# Minibinder variants against a DUF4426 domain-containing protein

The target was a DUF4426 domain-containing protein from Gammaproteobacteria.

Target sequence: MNPAPVTRKLAGVMLALVLCQFGQAEQSVEVGGYTVHYSVVPSTFLQPSVAARHNIVRANNRAVITIAARHERSMKPPSQISGSFTNLLSQKIALEFKQIVEGDARYFIAAFLYTSEEPLTFRIQLHLADGPKSVTFKQAVYAL

Starting binder: GYRIYLVENDGRLYKVVLNENGNPVEPPRLYDEDDDDDIIYSDEPMQEYLRMFLPLYVQDPDQ

Predicted starting complex, target first:
Amino acid sequence: MNPAPVTRKLAGVMLALVLCQFGQAEQSVEVGGYTVHYSVVPSTFLQPSVAARHNIVRANNRAVITIAARHERSMKPPSQISGSFTNLLSQKIALEFKQIVEGDARYFIAAFLYTSEEPLTFRIQLHLADGPKSVTFKQAVYAL
Amino acid sequence: GYRIYLVENDGRLYKVVLNENGNPVEPPRLYDEDDDDDIIYSDEPMQEYLRMFLPLYVQDPDQ
Repeated sequence: MNPAPVTRKLAGVMLALVLCQFGQAEQSVEVGGYTVHYSVVPSTFLQPSVAARHNIVRANNRAVITIAARHERSMKPPSQISGSFTNLLSQKIALEFKQIVEGDARYFIAAFLYTSEEPLTFRIQLHLADGPKSVTFKQAVYAL
Repeated sequence: GYRIYLVENDGRLYKVVLNENGNPVEPPRLYDEDDDDDIIYSDEPMQEYLRMFLPLYVQDPDQ
């Protein structure tokens, strides 16, 4: 694999951090006592063995959303996660999450069809001990 | 701009390139110390986040 252009100078001055949208620098949201971390990437970023183990198709027109939720006092994950996204045409696409385990980590993962750099609005519902909670975030899928 | 992080996974150090929204723009790859003088970021919240997801994305460099 010939990965990213390491010659690209990202001369990081600390002022660059000021330009970030600060609420989600590490792609997380706190809800219901959980910290909900999310990652949205092309399906081709998944290790082939991980994708095969969990029956996820790696393809240029497919992406995955992966969610990891931790409770500050309990290590138990949400019982269920459901959700959807809307595209620029306001079409609502349901996400079918499944729970996967890799090593000691538990994730909820869903695959979907995408067009590169199209902004999507995700609405995710977590089924927590004290009832359902929602998180909403905007994300585009990037692939170089 | 892009930000570069170095993240350890299974005893190996990987380069992760993120866009301004904190999303990887390429699969993580094994870090090569002979690369140029890019600035490496190390804030702990981002490091923890990347360690959480890196096991899903690390690929065999044997291509």

All structures and effects on binding were computed predictions, not measurements.

## The binder helix around position 56

Step 1 combined Leu56→Ile and Tyr57→Ile, a predicted loss for binding. Binder Ile56 kept its backbone hydrogen bond to target Gln47 but traded target Thr66 and Glu102 for Leu46 and Val50. Binder Tyr57 had hydrogen-bonded to target Ser39 and rested against Val41, Phe45 and Leu46, whereas the shorter isoleucine, with no hydroxyl, reached only Phe45.

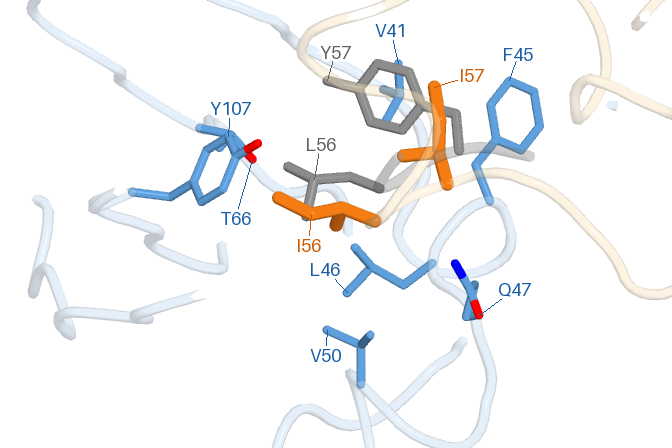
Leu56→Ile and Tyr57→Ile near target Phe45, Leu46 and Tyr107, with old side chains gray, new ones orange and target residues blue. Throughout, dashed lines are the polar contacts of just the one model drawn; a bond that most other predictions lack is treated as absent in the text.

In step 2, the binder with Glu26→Gln and Leu56→Phe was predicted to underperform the baseline. It could not be placed reliably on the target. Binder Glu26 had only grazed the surface, while Leu56 lay against target Thr66, Glu102 and Tyr107, where a phenyl ring may have been too bulky.

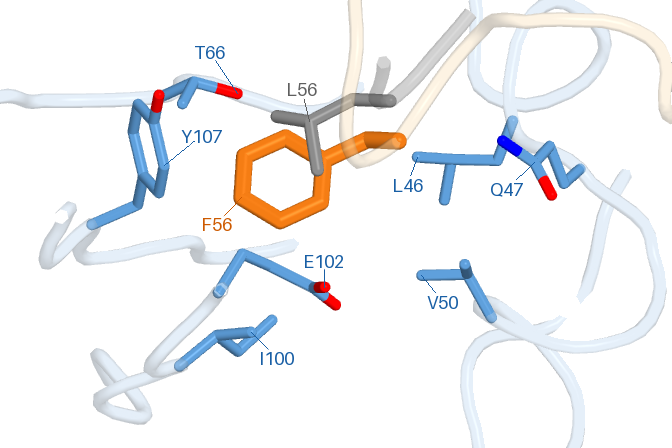
Leu56→Phe near target Thr66, Glu102 and Tyr107.

Step 3 paired Tyr41→Arg with Leu56→Phe, and the baseline was the better predicted binder of the two. Again no dependable pose emerged. Binder Tyr41 had made no lasting contact, so suspicion fell on the recurring phenylalanine, although it was never tested alone.

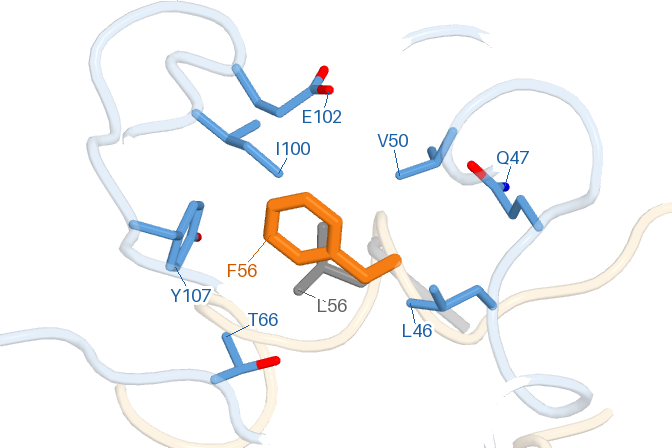
Leu56→Phe near target Leu46, Val50 and Tyr107.

In step 4, Tyr57→His counted as a large predicted loss. The binding mode became uncertain. Being shorter and more polar, histidine probably could not both reach target Ser39 and cover the nonpolar patch of Val41, Phe45 and Leu46.

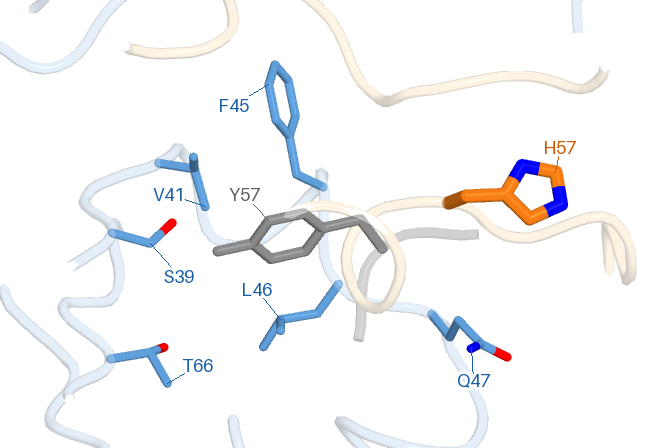
Tyr57→His near target Ser39, Val41 and Phe45, with the variant laid onto the earlier design's pose.

The step 5 binder, with Phe53→Val and Leu56→Asn, fell far below the baseline in predicted binding. No convincing complex was obtained. Binder Phe53 had spanned target His37, Tyr38, Ser39, Thr66 and Tyr107, and shrinking it while making position 56 polar plausibly removed much of the buried nonpolar surface.

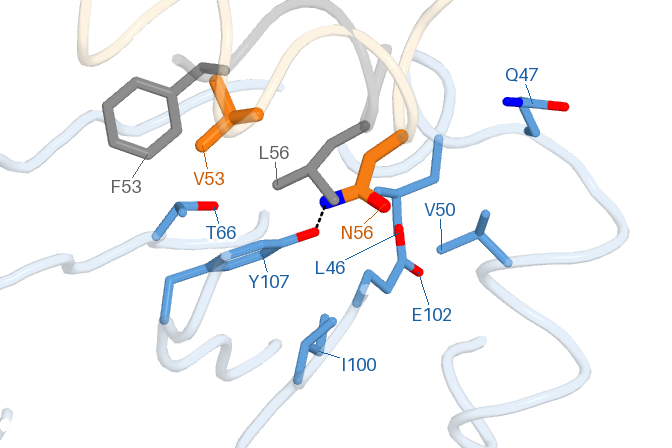
Leu56→Asn and Phe53→Val near target Thr66, Glu102 and Tyr107.

## The binder loop at 24–26 and the helix

Step 6 introduced Glu26→Ser, and the variant was the better predicted binder, becoming the new baseline. Both the old and new side chains merely brushed target Phe45 and Leu144, but the pose shifted. Binder Val58 gained packing and a backbone hydrogen bond with target Phe45, and binder Tyr57 took over its bond to target Gln47 while leaving Leu46. Any benefit therefore appeared indirect.

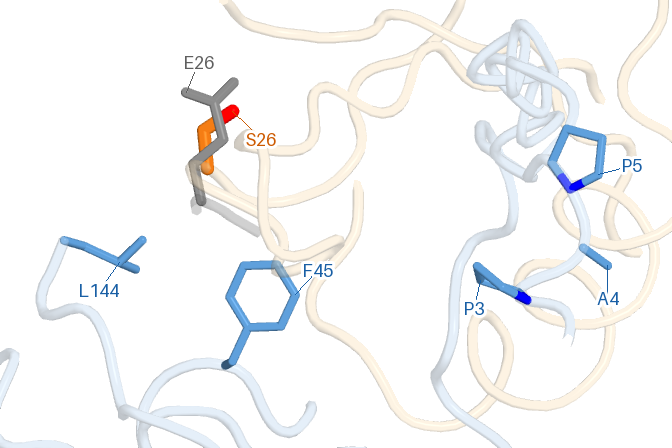
Glu26→Ser near target Phe45 and Leu144.

In step 7, Phe53→Lys with Pro55→Lys was a heavy loss for predicted binding. The variant had no reliable pose. Binder Pro55 had made a backbone hydrogen bond to target Gln47, and Phe53 had lain across the target's strands. Burying a charge in place of that ring was probably costly, though the swaps were not separated.

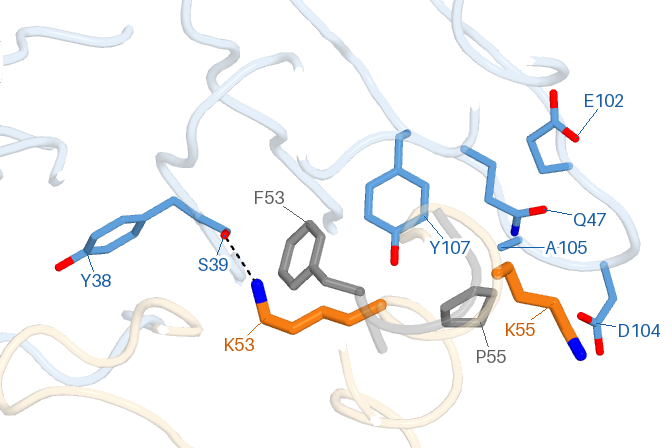
Phe53→Lys and Pro55→Lys near target Ser39, Gln47 and Tyr107.

In step 8, the binder with Pro24→Ile and Pro45→Arg was predicted to outbind the baseline, and both swaps were kept. Binder Ile24 retained target Phe45 but gave up Val41, and binder position 45 made no steady contact before or after. Elsewhere, binder Tyr2 packed against target Leu144, binder Val25 formed a backbone hydrogen bond with it, and binder Tyr57 regained target Leu46, while contacts from binder Asn21 and Val58 lapsed. Removing the prolines may have let the backbone settle differently, but neither swap could be credited alone.

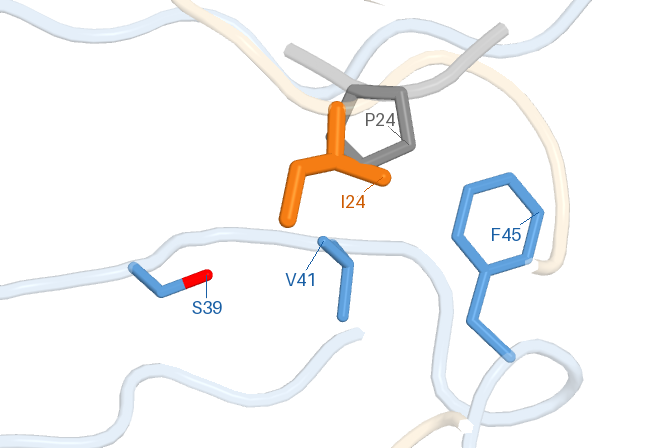
Pro24→Ile near target Val41 and Phe45.

Step 9 tested the reversion Ser26→Glu, and neither design was clearly the better predicted binder. The glutamate now packed against target Leu144, and binder Arg45 met target Glu26, without evident benefit. Serine stayed, although its earlier advantage seemed to depend on the surrounding sequence.

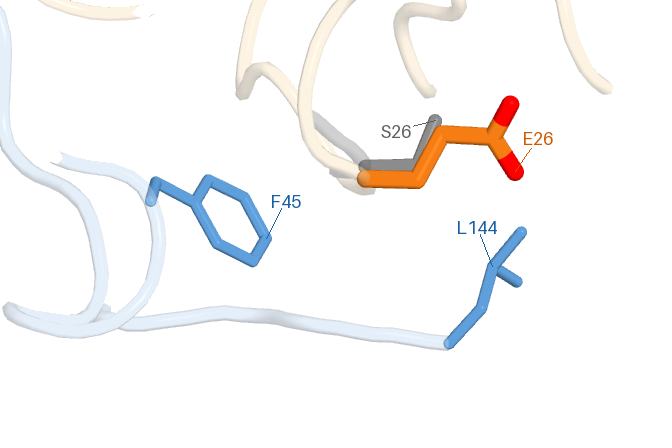
Ser26→Glu near target Phe45 and Leu144.

## The aromatic face of the binder helix

In step 10, Tyr49→Asp with Leu56→Ile amounted to a large predicted loss. Binder Tyr49 had packed against target Gln27, His37 and Tyr38 and hydrogen-bonded to the Tyr38 backbone. Aspartate bonded to target Ser28 and His37 instead, but kept only the Gln27 packing. Binder Ile56 preserved leucine's contacts and added target Leu46 and Val50, so the missing ring was the likelier cause.

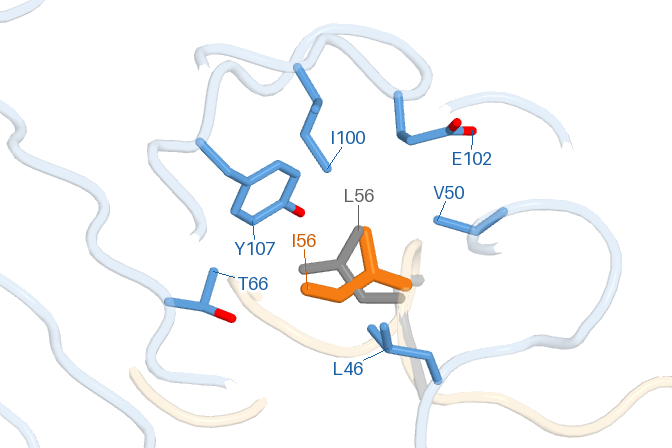
Leu56→Ile near target Leu46, Val50 and Tyr107.

The step 11 binder, carrying Ile24→Ala and Phe53→Glu, was predicted to trail the baseline badly. Its placement was unresolved. Alanine shortened a side chain that had touched target Phe45, and glutamate put a charge where the ring had covered target His37 through Ser39, a likely poor fit.

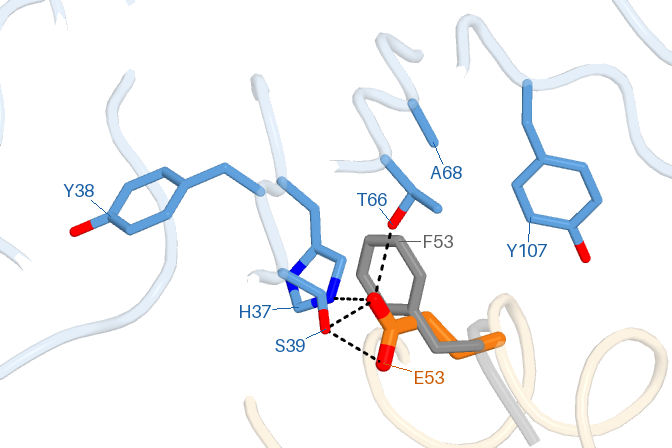
Phe53→Glu near target His37, Thr66 and Tyr107.

Step 12 combined Asn23→Asp and Tyr57→His, and the baseline was by far the better predicted binder. Binder Asp23 kept target Gln139 and Tyr142, exchanging a hydrogen bond to the Ala140 backbone for one to Gln27. Binder His57 engaged target Phe45 and Leu46 but lost Ser39 and Val41, consistent with the short reach inferred in step 4.

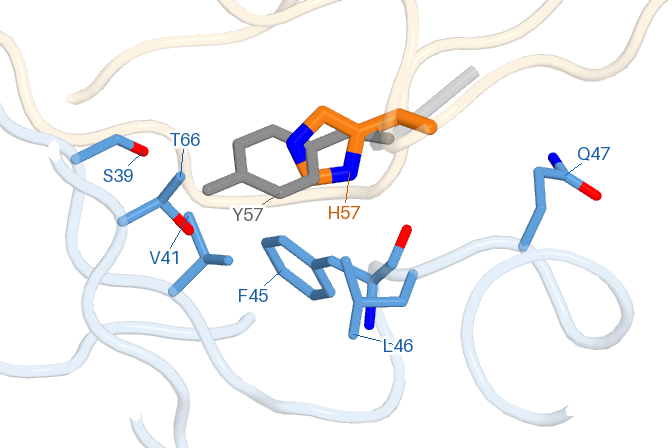
Tyr57→His near target Ser39, Phe45 and Leu46.

In step 13, Tyr49→Phe with Met52→Phe was a predicted gain, and both were carried forward. Binder Phe49 lost its hold on target Tyr38, including the hydrogen bond, but stayed against Gln27 and His37. Binder Phe52 kept methionine's packing on target His37, Ala68 and Arg70 and its backbone bond to Tyr107, and added packing on Ala105 and Tyr107. Binder Glu48 also gained a hydrogen bond to target His37. The broader ring at 52 may have filled its site better, though the swaps were only tested together.

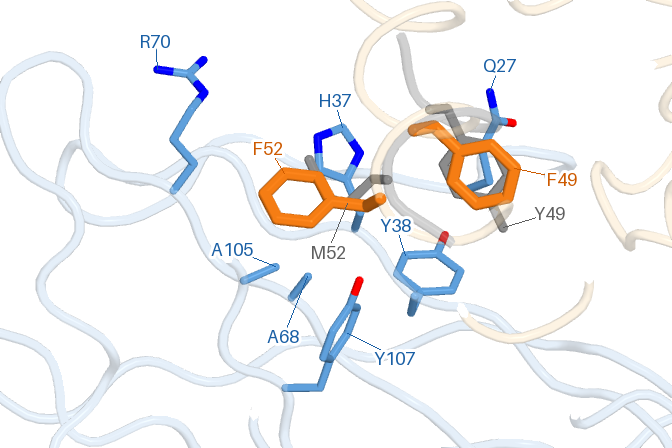
Met52→Phe and Tyr49→Phe near target His37, Ala68 and Tyr107.

## The interface rim and outlying positions

In step 14, the binder with Val58→Arg was predicted to bind far less well than the baseline. Valine had only skimmed target Gln47. Arginine bonded to the backbone of target Thr44 and Phe45 and packed against Pro48, but came close to the target's own Arg58. Charge repulsion, along with the loss of the binder Tyr2 packing and Val25 backbone bond at target Leu144, may have outweighed the new contacts.

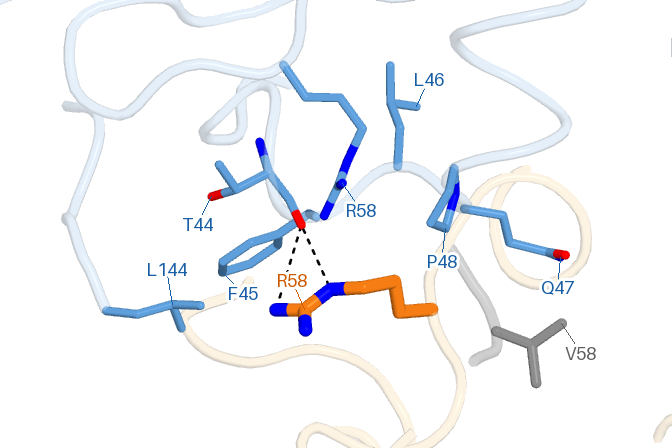
Val58→Arg near target Thr44, Phe45 and Arg58.

Step 15 made the binder swap Gln47→Arg, and the prediction strongly favored the baseline. Neither side chain touched the target consistently. Binder Asn23 lost contacts with target Gln139 and Ala140, and binder Glu48 lost its bond to target His37, but how the swap caused this was unclear.

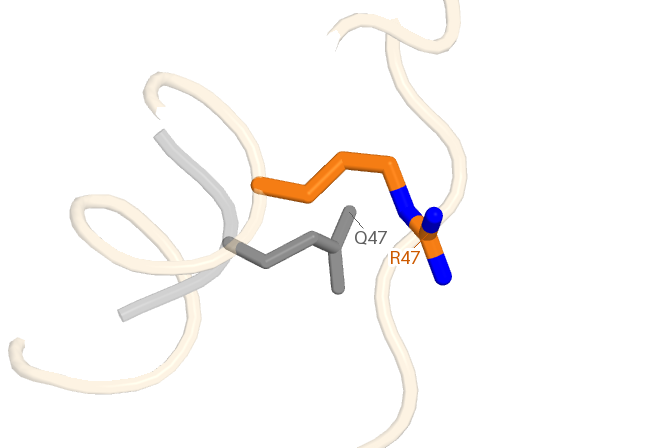
Gln47→Arg on the binder, with no target residue close enough to be drawn.

In step 16, Asp37→Phe was a large loss for predicted binding. This binder loop position made no steady contact in either form, yet the pose shifted and binder Glu48 left target His37 and Arg70. Local contacts offered no explanation.

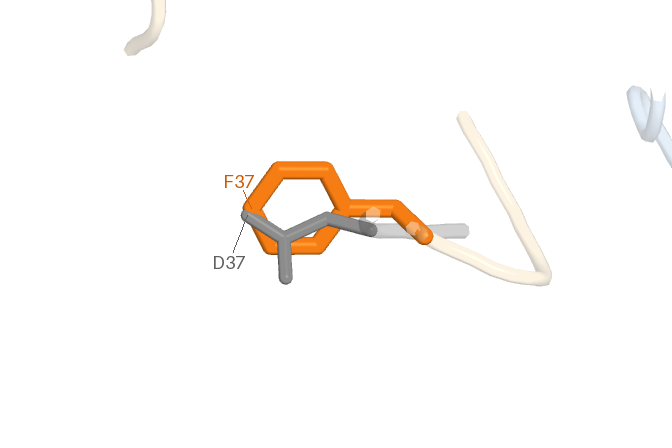
Asp37→Phe, with the old binder laid onto the new pose and no target residue close enough to be drawn.

The step 17 binder, with Asn19→Asp and Ser26→Glu, lagged far behind the baseline in predicted binding. As before, binder position 19 scarcely met target Tyr142, and position 26 scarcely met Phe45 and Leu144. Binder Asn23 and Val25 lost contacts along target Gln139, Ala140 and Tyr142, suggesting that the added negative charge unsettled the loop.

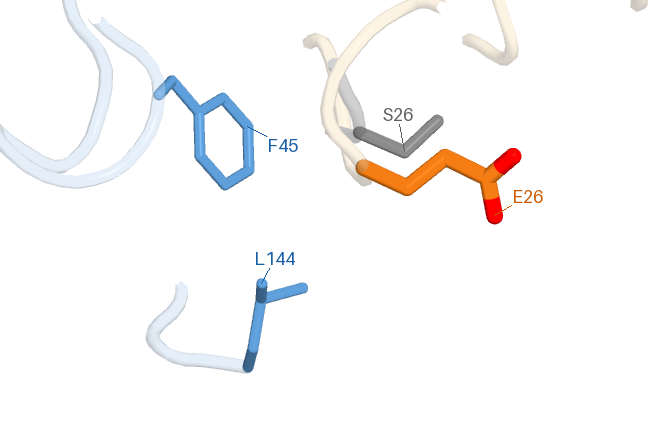
Ser26→Glu near target Phe45 and Leu144.

Step 18 paired Asn9→Tyr with Ser26→Glu, and the baseline was much the better predicted binder. Binder strand position 9 stayed clear of the target and position 26 remained marginal, while binder Glu48 lost target His37. Since the glutamate had been neutral on an earlier baseline, the cause remained uncertain.

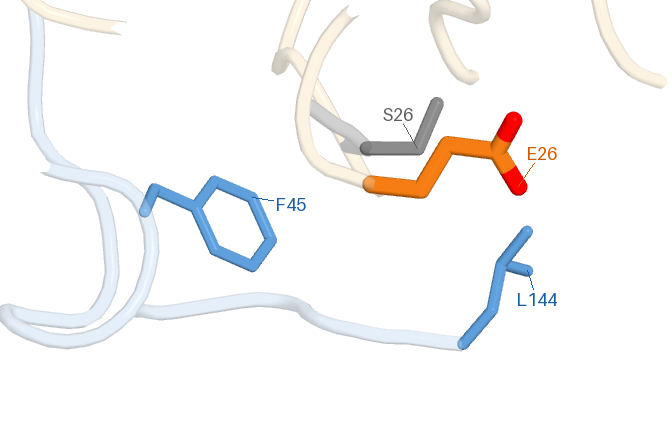
Ser26→Glu beside target Phe45 and Leu144.

In step 19, Pro55→Ser was a severe predicted loss. The complex could no longer be modelled with confidence. Serine retains the carbonyl through which proline had bonded to target Gln47, so proline's rigidity may have been what positioned this part of the helix.

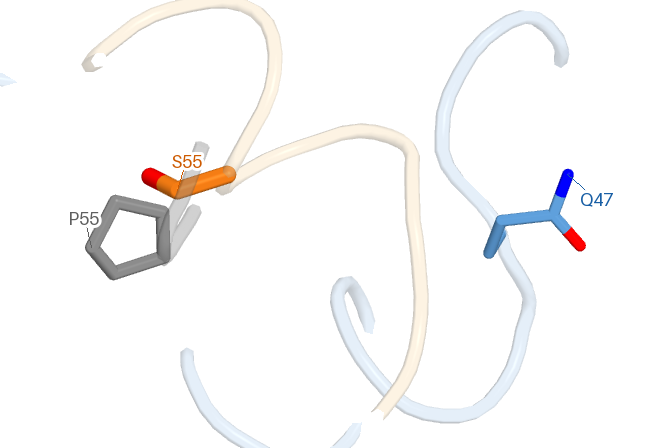
Pro55→Ser near target Gln47.

## The interface as a whole

The best design came from step 13 and carried Pro24→Ile, Glu26→Ser, Pro45→Arg, Tyr49→Phe and Met52→Phe. It was predicted to bind far better than the starting binder, with a confidently modelled interface.

Final binder: GYRIYLVENDGRLYKVVLNENGNIVSPPRLYDEDDDDDIIYSDERMQEFLRFFLPLYVQDPDQ

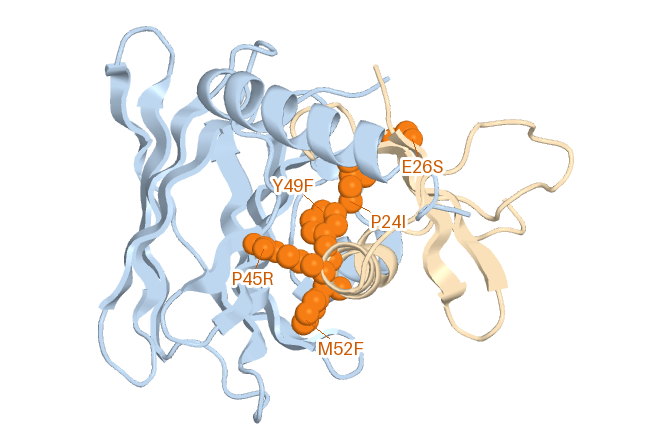
The final complex, with the target pale blue, the binder pale orange and side chains that differ from the start as orange spheres.

The predictions favored a helix presenting large, mostly aromatic side chains to the target's strands: binder Phe49 against target Gln27 and His37, Phe52 against His37, Ala68, Arg70, Ala105 and Tyr107, and Phe53 across His37 to Ser39 and Thr66. Next to these, they favored a rigid proline at binder position 55 and leucine at 56, both bonding through the backbone to target Gln47, and tyrosine at 57 to reach target Ser39 while covering Val41, Phe45 and Leu46.

Polar contacts bordered this core in the final model, with binder Glu48 forming a salt bridge to target Arg70 and binder Arg45 bonding to target Ser28. Binder Asn23, Val25 and Tyr2 held the target's tail between Gln139 and Leu144.

The predictions disfavored variants with small or charged residues at binder positions 49 and 53, or with replacements for Leu56, although all of these came in paired swaps. Single swaps argued against histidine at 57, serine at 55 and arginine at 58, near the target's Arg58. Positions off the interface also called for care, since arginine at binder position 47 and phenylalanine at 37 each sharply lowered predicted binding without steadily touching the target.